Biochemist: The target is a type II haloacid dehalogenase from Ustilaginales, possibly just one domain of it. The site is a helical surface bordered by loops, and the binder is a 90-residue minibinder.

Target sequence: MSSEGSSIMDRVEVLYFDVFGTVVDYVDTVTKALRWEIANTAIADASVLQALQQDYDWRYFTLMWRQQYKLETKRLADIGNPDKVTVDQMHMNALNRLIADLPLAPGKESSRAVAHHATKAVSKALDQAWTQDVRERLNFTWHLLEPWADSVAGLQALKAHFKLGTLTNGNLNLMVDMAKHANLAWDFVLTADMMGSFKPDPLMYRKAMQLFDIQLEADAHKACMVAAHLYDLEAAKACGMTTVFISSRPTEDQLPAEGKPGYVDLVVADLLELAQFIR

Starting binder: MKDYYEMSEEEKREIQDKIVKVADDGDIKAIDKFVEKYDSEEINKIIEVGVILAMIYNAAFKNDEEKREKYLERLEALGEKYDLDEDEDE

Structure prediction before any mutation:
């Protein structure tokens, strides 16, 4: 256990968690729901159905679905979200676009059979077969994500020594459902729809600190952002927060080859390792 | 170095994950850095085409027509570089 890491964590009073990918694993849950849905879908053209059931990469669909949400939140952080779009709405909008124009997974683009099945005809058949009720069921899967193996125990251990909760771009209803499903014992839930912006807008981080009477600049190190995404930590550090990178999440960010960025104060594999610095 | 189709499922997933992450950055030069790890034309083709296709998709989602056109030009160049045959059945 590093004495430097314990020294860093000794000054922290409040932990703010990124949720998607950091605390919960979305890839397996969402991919399984997509595979179940296509397995129970009727499409008259047998070759199209076989392409979707046997050949199409639904894991890649999941990754692209997540990616479209991330792009949208960055855009709305820049412009202030005038239409008050929630992450649930972003997920639905992205799902509709992905169904209408199926993304082609890497390694499939060199095959004529796969390129043919990922054409307009395959997307059109899926678009017709997956009605609004199906899409609502699929979209609700984001409320039913499973925690990483360390998350529940790690949060419980950290909670004994810190006030802790979310600072997430997700909407409140989504986060409450997810916390109940995954047994995530937050002290507080701070969400984009409550806060009026999206990360990485500095307003998100500054309001989060002010809610706990943490003075910007003088005391910002008492607030700690915990995330598996480097852009989030960079924005948090720019507001003066202590920053912890979770490095073990395979579908999320990886440290640069050059090493730990200057805006990252501590790297840990998971939440159980972070809890080791409380001694 | 293994060719793509000899790779384990974990290795393929790692490439897939990195393609999505590099495409998120939107920096075409990052593709060159990505392929430096590999010594295989087959793997380089998969990575370069995969990243550009994901970038096109992302640009369309953002309604960024200027970037979309830029990435389409790169895709055409990759098609010539790798002699991709796009015979389409309507």
């Amino acid at each position: 256990m590093s004495s430097e890491g314990s020294s860093i964590m000794d000054r922290v009073e409040v932990l703010y968690f990124d949720v998607f990918g950091t605390v919960v694993d979305y890839v397996d849950t969402v991919t399984k729901a997509l595979r179940w849905e296509i397995a129970n879908t009727a499409i008259a053209d047998a070759s199209v159905l076989q392409a979707l059931q046997q050949d199409y990469d639904w894991r890649y669909f999941t990754l692209m679905w997540r990616q479209q949400y991330k792009l949208e939140t960055k855009r709305l952080a820049d412009i202030g979200n005038p239409d008050k779009v929630t992450v649930d709405q972003m997920h639905m909008n992205a799902l509709n676009r992905l169904i209408a124009d199926l993304p082609l997974a890497p390694g499939k683009e060199s095959s004529r059979a796969v390129a043919h099945h990922a054409t307009k005809a395959v997307s059109k058949a899926l678009d017709q077969a997956w009605t609004q009720d199906v899409r609502e069921r699929l979209n609700f899967t984001w409320h039913l994500l499973e925690p990483w193996a360390d998350s529940v125990a790690g949060l419980q251990a950290l909670k004994a020594h810190f006030k802790l909760g979310t600072l997430t771009n997700g909407n409140l209803n989504l986060m409450v459902d997810m916390a109940k499903h995954a047994n995530l014992a937050w002290d507080f839930v701070l969400t984009a729809d409550m806060m009026g912006s999206f990360k990485p807008d500095p307003l998100m981080y500054r309001k989060a600190m002010q809610l706990f009477d943490i003075q910007l600049e003088a005391d910002a190190h008492k607030a700690c952002m915990v995330a598996a995404h480097l852009y989030d930590l960079e924005a948090a550090k720019a507001c003066g927060m202590t920053t912890v990178f979770i490095s073990s999440r395979p579908t999320e960010d990886q440290l640069p080859a050059e090493g730990k960025p200057g805006y990252v104060d501590l790297v840990v594999a998971d939440l159980l390792e972070l809890a080791q610095f409380i001694r | 170095m293994k060719d793509y189709y000899e790779m384990s499922e974990e290795e393929k997933r790692e490439i897939q994950d990195k393609i999505v992450k590099v495409a998120d950055d939107g920096d075409i030069k990052a593709i060159d850095k990505f392929v430096e790890k590999y010594d295989s034309e087959e793997i380089n083709k998969i990575i370069e085409v995969g990243v550009i296709l994901a970038m096109i998709y992302n640009a369309a989602f953002k309604n960024d027509e200027e970037k979309r056109e830029k990435y389409l030009e790169r895709l055409e160049a990759l098609g010539e570089k790798y002699d991709l045959d796009e015979d389409e059945d309507e």

How do they meet?

Structural biologist: The binder's first helix lies against target Arg59, Tyr60, Leu63 and Gln67. Its third helix reaches target Gln68, Leu71, Arg97 and the loop from Asp101 to Glu109. All the structures and effects here come from a prediction model, and real binding may differ.

Biochemist: The first step combines D17K and A54M. What happens?

Structural biologist: Predicted affinity falls sharply. Binder Asp17, in the first helix, forms a salt bridge with target Arg59 and rests on Thr251, while Ala54, in the third, grazes target Tyr60 and Met64. The variant has no reliable docked position. Lysine may repel Arg59, or methionine may crowd its neighbours, but the two effects cannot be separated. The starting design remains the incumbent, our best so far.

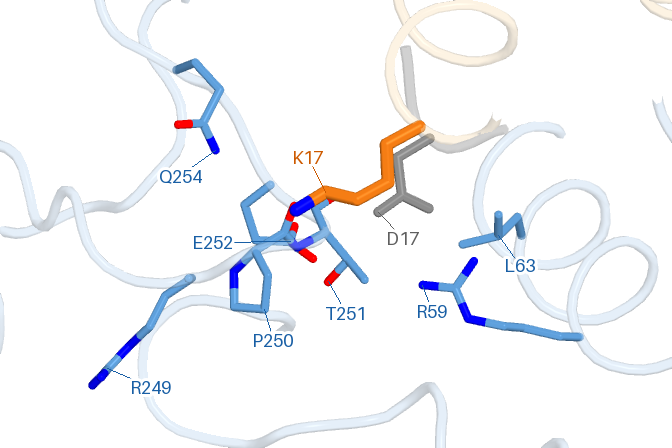
D17K overlaid on the earlier pose near target Arg59 and Thr251, with the old side chain gray, the new one orange and target residues blue. Each close-up shows one of several predicted models, with close polar atoms joined by dashes; a bond that most other predictions lack is treated as absent in the text.

Biochemist: What about Q16Y with G50S?

Structural biologist: That is expected to be a much weaker binder. Binder Gln16 hydrogen-bonds to target Asp57 and Arg59 and lies against Tyr60 and Leu63, whereas Gly50 has no consistent partner. With both edits the model cannot place the binder confidently. Losing the glutamine's bonds is a plausible cause, though this pair alone cannot show it. Neither edit is kept.

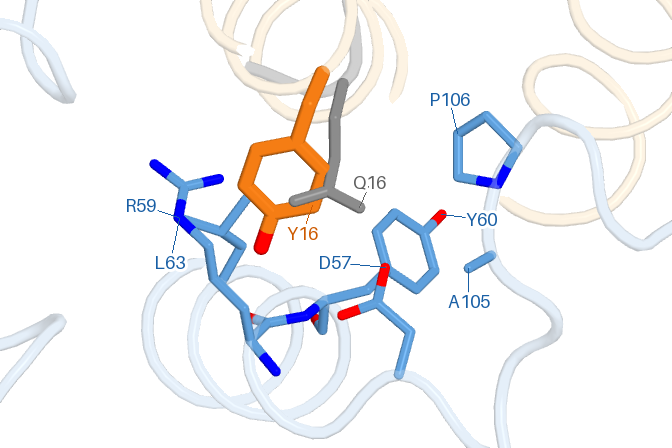
Q16Y overlaid on the earlier pose, with target Asp57, Arg59, Tyr60 and Leu63.

Biochemist: And L53R, in the third helix?

Structural biologist: Predicted affinity rises, making this the new incumbent. Binder Leu53 only brushes target Leu104, and the arginine makes no persistent contact here, so the contacts do not explain the gain. A positive charge may suit the neighbourhood of target Glu109, but that is conjecture.

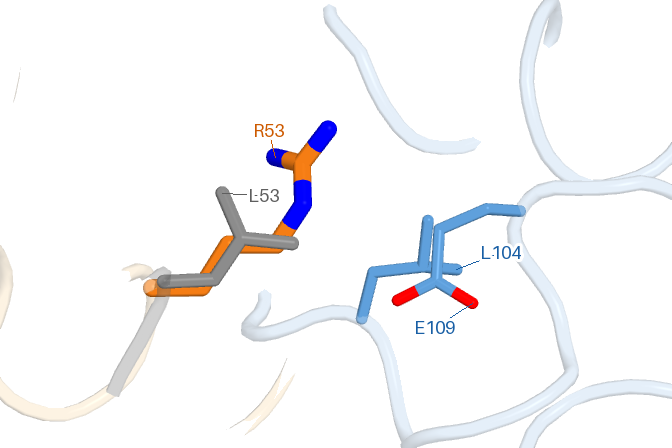
L53R with target Leu104 and Glu109.

Biochemist: With Arg53 in place, what does V20L do?

Structural biologist: It gives what is expected to be a weaker binder, so valine stays. Binder Val20 sits against target Leu63 and Gln67. Leucine touches Tyr60 and Leu63 and makes a backbone hydrogen bond to Gln67. However, binder Asp24 loses its hydrogen bond to Gln67, and Asp17 leaves target Thr251. The longer side chain may nudge the first helix out of position.

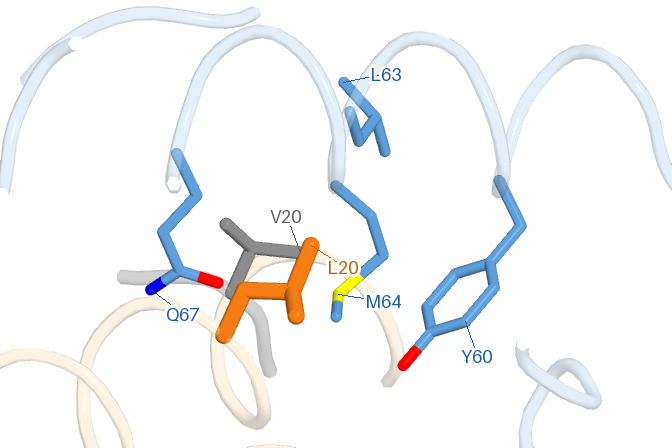
V20L among target Tyr60, Leu63, Met64 and Gln67.

Biochemist: How does G50S fare by itself?

Structural biologist: Predicted affinity goes up, and the edit is carried forward. Binder Gly50 hardly reaches target Tyr60, while serine settles against Pro106. Binder Tyr57 also gains a hydrogen bond to the backbone of target Arg97. Serine may fill a small gap, and replacing a flexible glycine could steady the third helix.

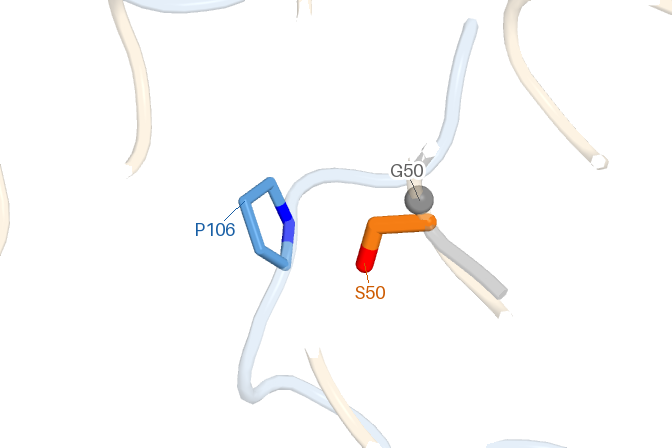
G50S beside target Pro106.

Biochemist: And Q16Y alone, on that incumbent?

Structural biologist: Predicted affinity drops steeply, and the edit is discarded. Binder Gln16 bonds to target Asp57 and Arg59 while nestling against Tyr60, Leu63 and Pro106. With tyrosine, no dependable binding mode emerges. A slim amide can both donate and accept hydrogen bonds, and a bulky ring probably cannot match its geometry here. This also suggests that Q16Y drives the loss in the earlier pair.

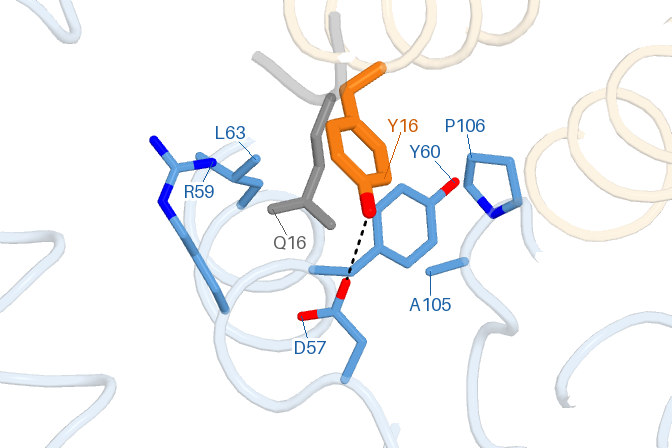
Q16Y with target Asp57, Arg59, Tyr60, Leu63 and Pro106.

Biochemist: What comes of K62M?

Structural biologist: The variant is expected to be a stronger binder and becomes the incumbent. Binder Lys62, in the third helix, scarcely meets target Leu71, but methionine lies against both Leu71 and Arg75. A flexible nonpolar chain likely suits the leucine and the arginine's hydrocarbon stem, without bringing another positive charge near Arg75.

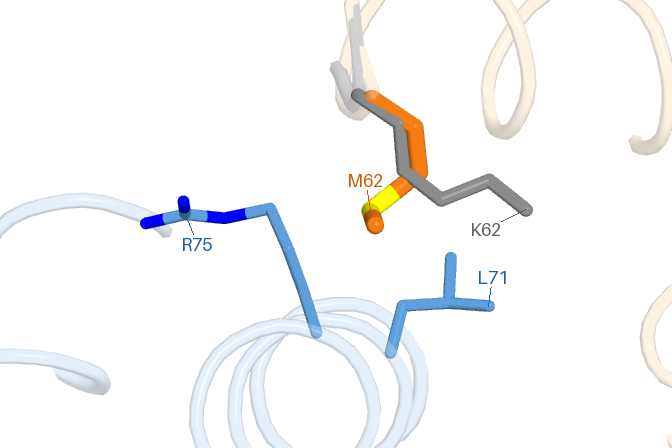
K62M with target Leu71 and Arg75.

Biochemist: The next step is Y57G. How does it compare?

Structural biologist: Predicted affinity falls, so tyrosine is retained. Binder Tyr57 contacts target Met64, Gln68, Arg97, Leu98 and Asp101, and hydrogen-bonds to the backbones of Arg97 and Asp101. Glycine holds none of these. Binder Asn58 also loses its bond to target Gln68, and Gln16 comes off Leu63. The ring and its hydroxyl appear to anchor the third helix between the target's helices and loop.

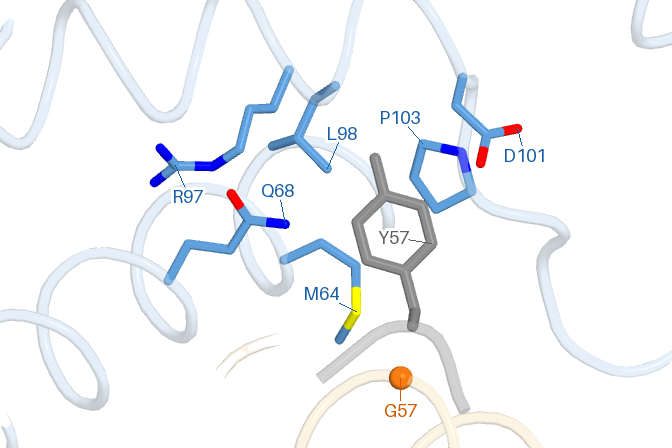
Y57G with target Met64, Gln68, Arg97, Leu98, Asp101 and Pro103.

Biochemist: What about V20F together with S50N?

Structural biologist: A much weaker binder is expected, and the incumbent stands. Binder Phe20 adds target Met64 to the valine's contacts with Tyr60, Leu63 and Gln67. Asn50 still touches target Pro106 but lacks the hydrogen bond that Ser50 makes to Glu109 in the incumbent. Binder Asp24 trades target Gln67 for a salt bridge with Lys70, Gln16 loses Leu63, and Phe61 gains Leu71. Crowding at position 20 would echo the leucine result, but either edit could be responsible.

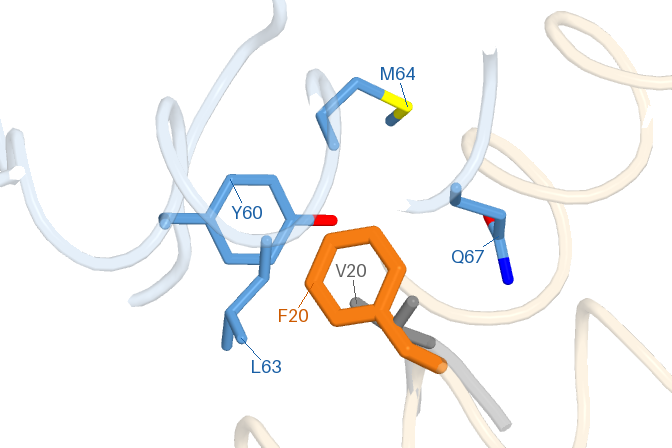
V20F among target Tyr60, Leu63, Met64 and Gln67.

Biochemist: And R53L with M62K?

Structural biologist: Predicted affinity falls a long way, so both are rejected. Binder Arg53 just skims target Leu104 and Glu109, and Met62 rests on Leu71 and Arg75. Reverting both leaves the binder's placement uncertain. That agrees with their earlier individual gains, although their shares of the loss are unknown. This variant is simply the starting design plus Ser50, so the serine's benefit seems to depend on its context.

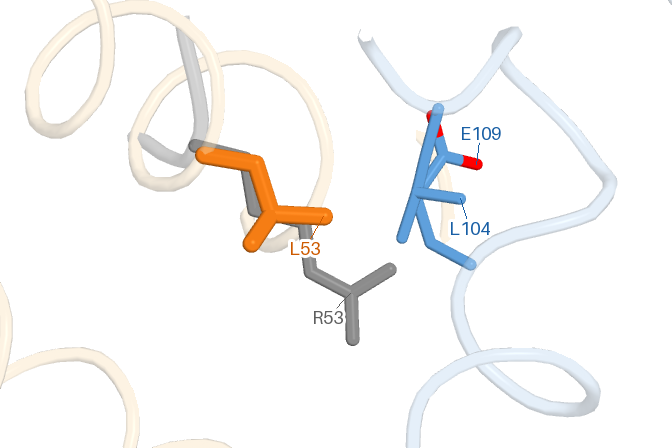
R53L with target Leu104 and Glu109.

Biochemist: What happens with R13N and D24E, both in the first helix?

Structural biologist: Predicted affinity rises, and both join the incumbent. Binder Arg13 puts a positive charge beside target Arg59, whereas asparagine keeps the contact without that charge. Binder Asp24 hydrogen-bonds to target Gln67; the longer glutamate gives up that bond, still lies against Gln67 and forms a salt bridge with Lys70. Binder Val20 gains a backbone bond to Gln67 and Phe61 meets target Ala94, while Gln16 loses Leu63. Better charge matching is a reasonable explanation, but neither edit can claim the credit alone.

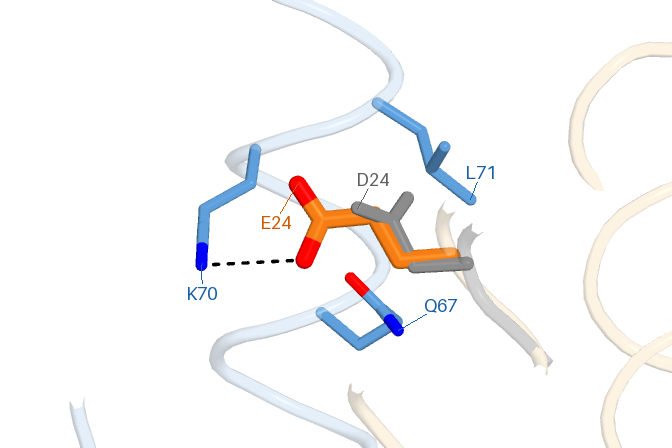
D24E with target Gln67, Lys70 and Leu71.

Biochemist: How about N58R?

Structural biologist: This one is expected to be a weaker binder and is set aside. Binder Asn58 hydrogen-bonds to target Gln68 and touches Leu71. Arginine keeps only the Leu71 contact, and binder Ser50 loses its bond to target Glu109. The short amide seems to be the right length for Gln68, which arginine may overshoot.

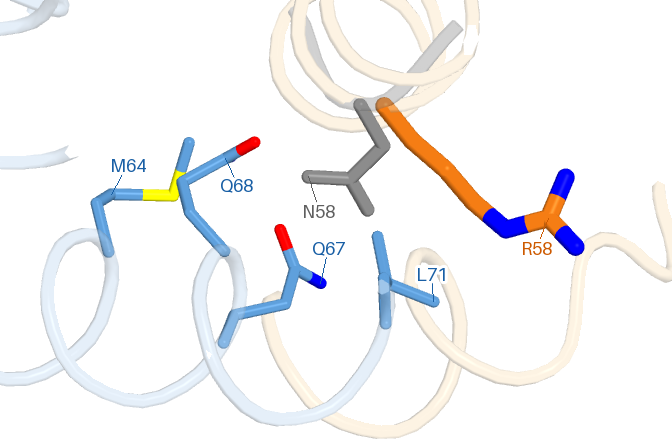
N58R with target Met64, Gln67, Gln68 and Leu71.

Biochemist: What does A60D do?

Structural biologist: Predicted affinity is essentially unchanged, so alanine stays. Binder Ala60 bonds to target Arg97 through its backbone, and aspartate does the same. No salt bridge appears despite the opposite charges, which may be why the side chain matters little.

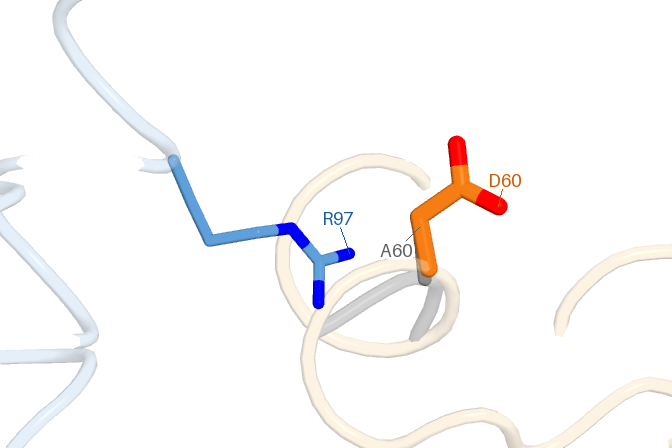
A60D beside target Arg97.

Biochemist: And I46V?

Structural biologist: Predicted affinity holds about level, and the incumbent keeps isoleucine. Binder Ile46 lies on target Pro106, Gly107 and Glu109. Valine, one carbon smaller, retains Pro106 and Gly107, so the contact with Glu109 seems dispensable at this position.

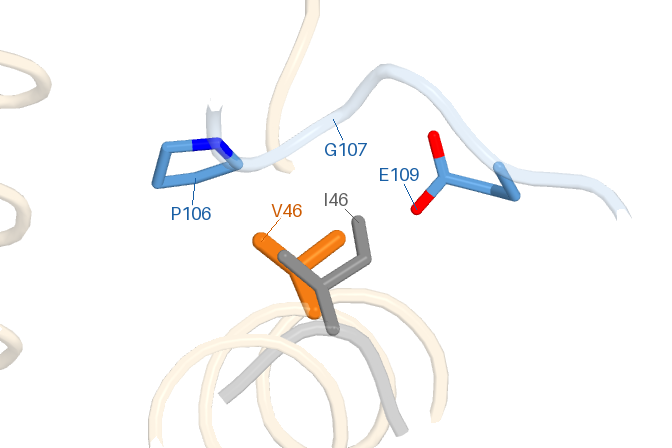
I46V with target Pro106, Gly107 and Glu109.

Biochemist: Which design comes out best overall?

Structural biologist: The one carrying R13N, D24E, G50S, L53R and K62M. It is expected to be a much stronger binder than the start, and its interface is modelled with confidence.

Final binder: MKDYYEMSEEEKNEIQDKIVKVAEDGDIKAIDKFVEKYDSEEINKIIEVSVIRAMIYNAAFMNDEEKREKYLERLEALGEKYDLDEDEDE

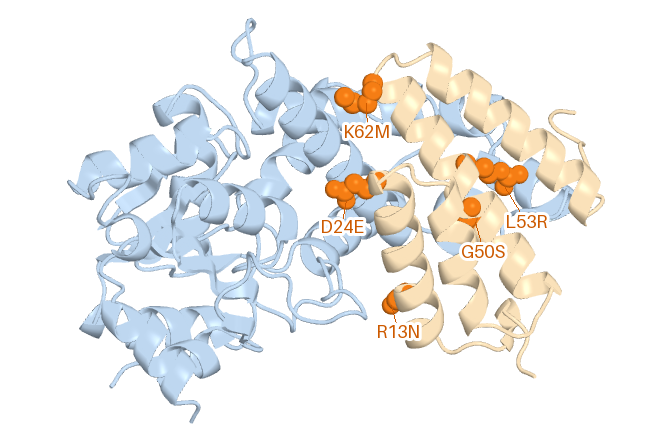
The final complex, with the target pale blue, the binder pale orange and the side chains that differ from the start as orange spheres.

Biochemist: So what does this target want from a binder?

Structural biologist: On the binder's first helix, the predictions favor a slim amide at 16 for target Asp57 and Arg59, and a compact valine at 20 against Leu63 and Gln67. They also favor charge matching, with Asp17 and neutral Asn13 beside target Arg59 and Glu24 reaching Lys70, though those positions are only tested in pairs.

On the third helix, they favor Tyr57 as an anchor near target Met64, Leu98 and Asp101, Asn58 for Gln68, and nonpolar Met62 over Leu71 and Arg75. Small, polar Ser50 suits target Pro106 and Glu109 when Arg53 is present. The arginine, which touches target Leu104 in the final model, helps for reasons that remain unclear. Position 46 tolerates valine, and position 60 aspartate.

The predictions argue against tyrosine at 16, extra bulk at 20, glycine at 57, arginine at 58 and, more tentatively, positive charge facing target Arg59 or Arg75. A larger side chain that touches more of this target can still lower predicted affinity, apparently by costing its neighbours their hydrogen bonds.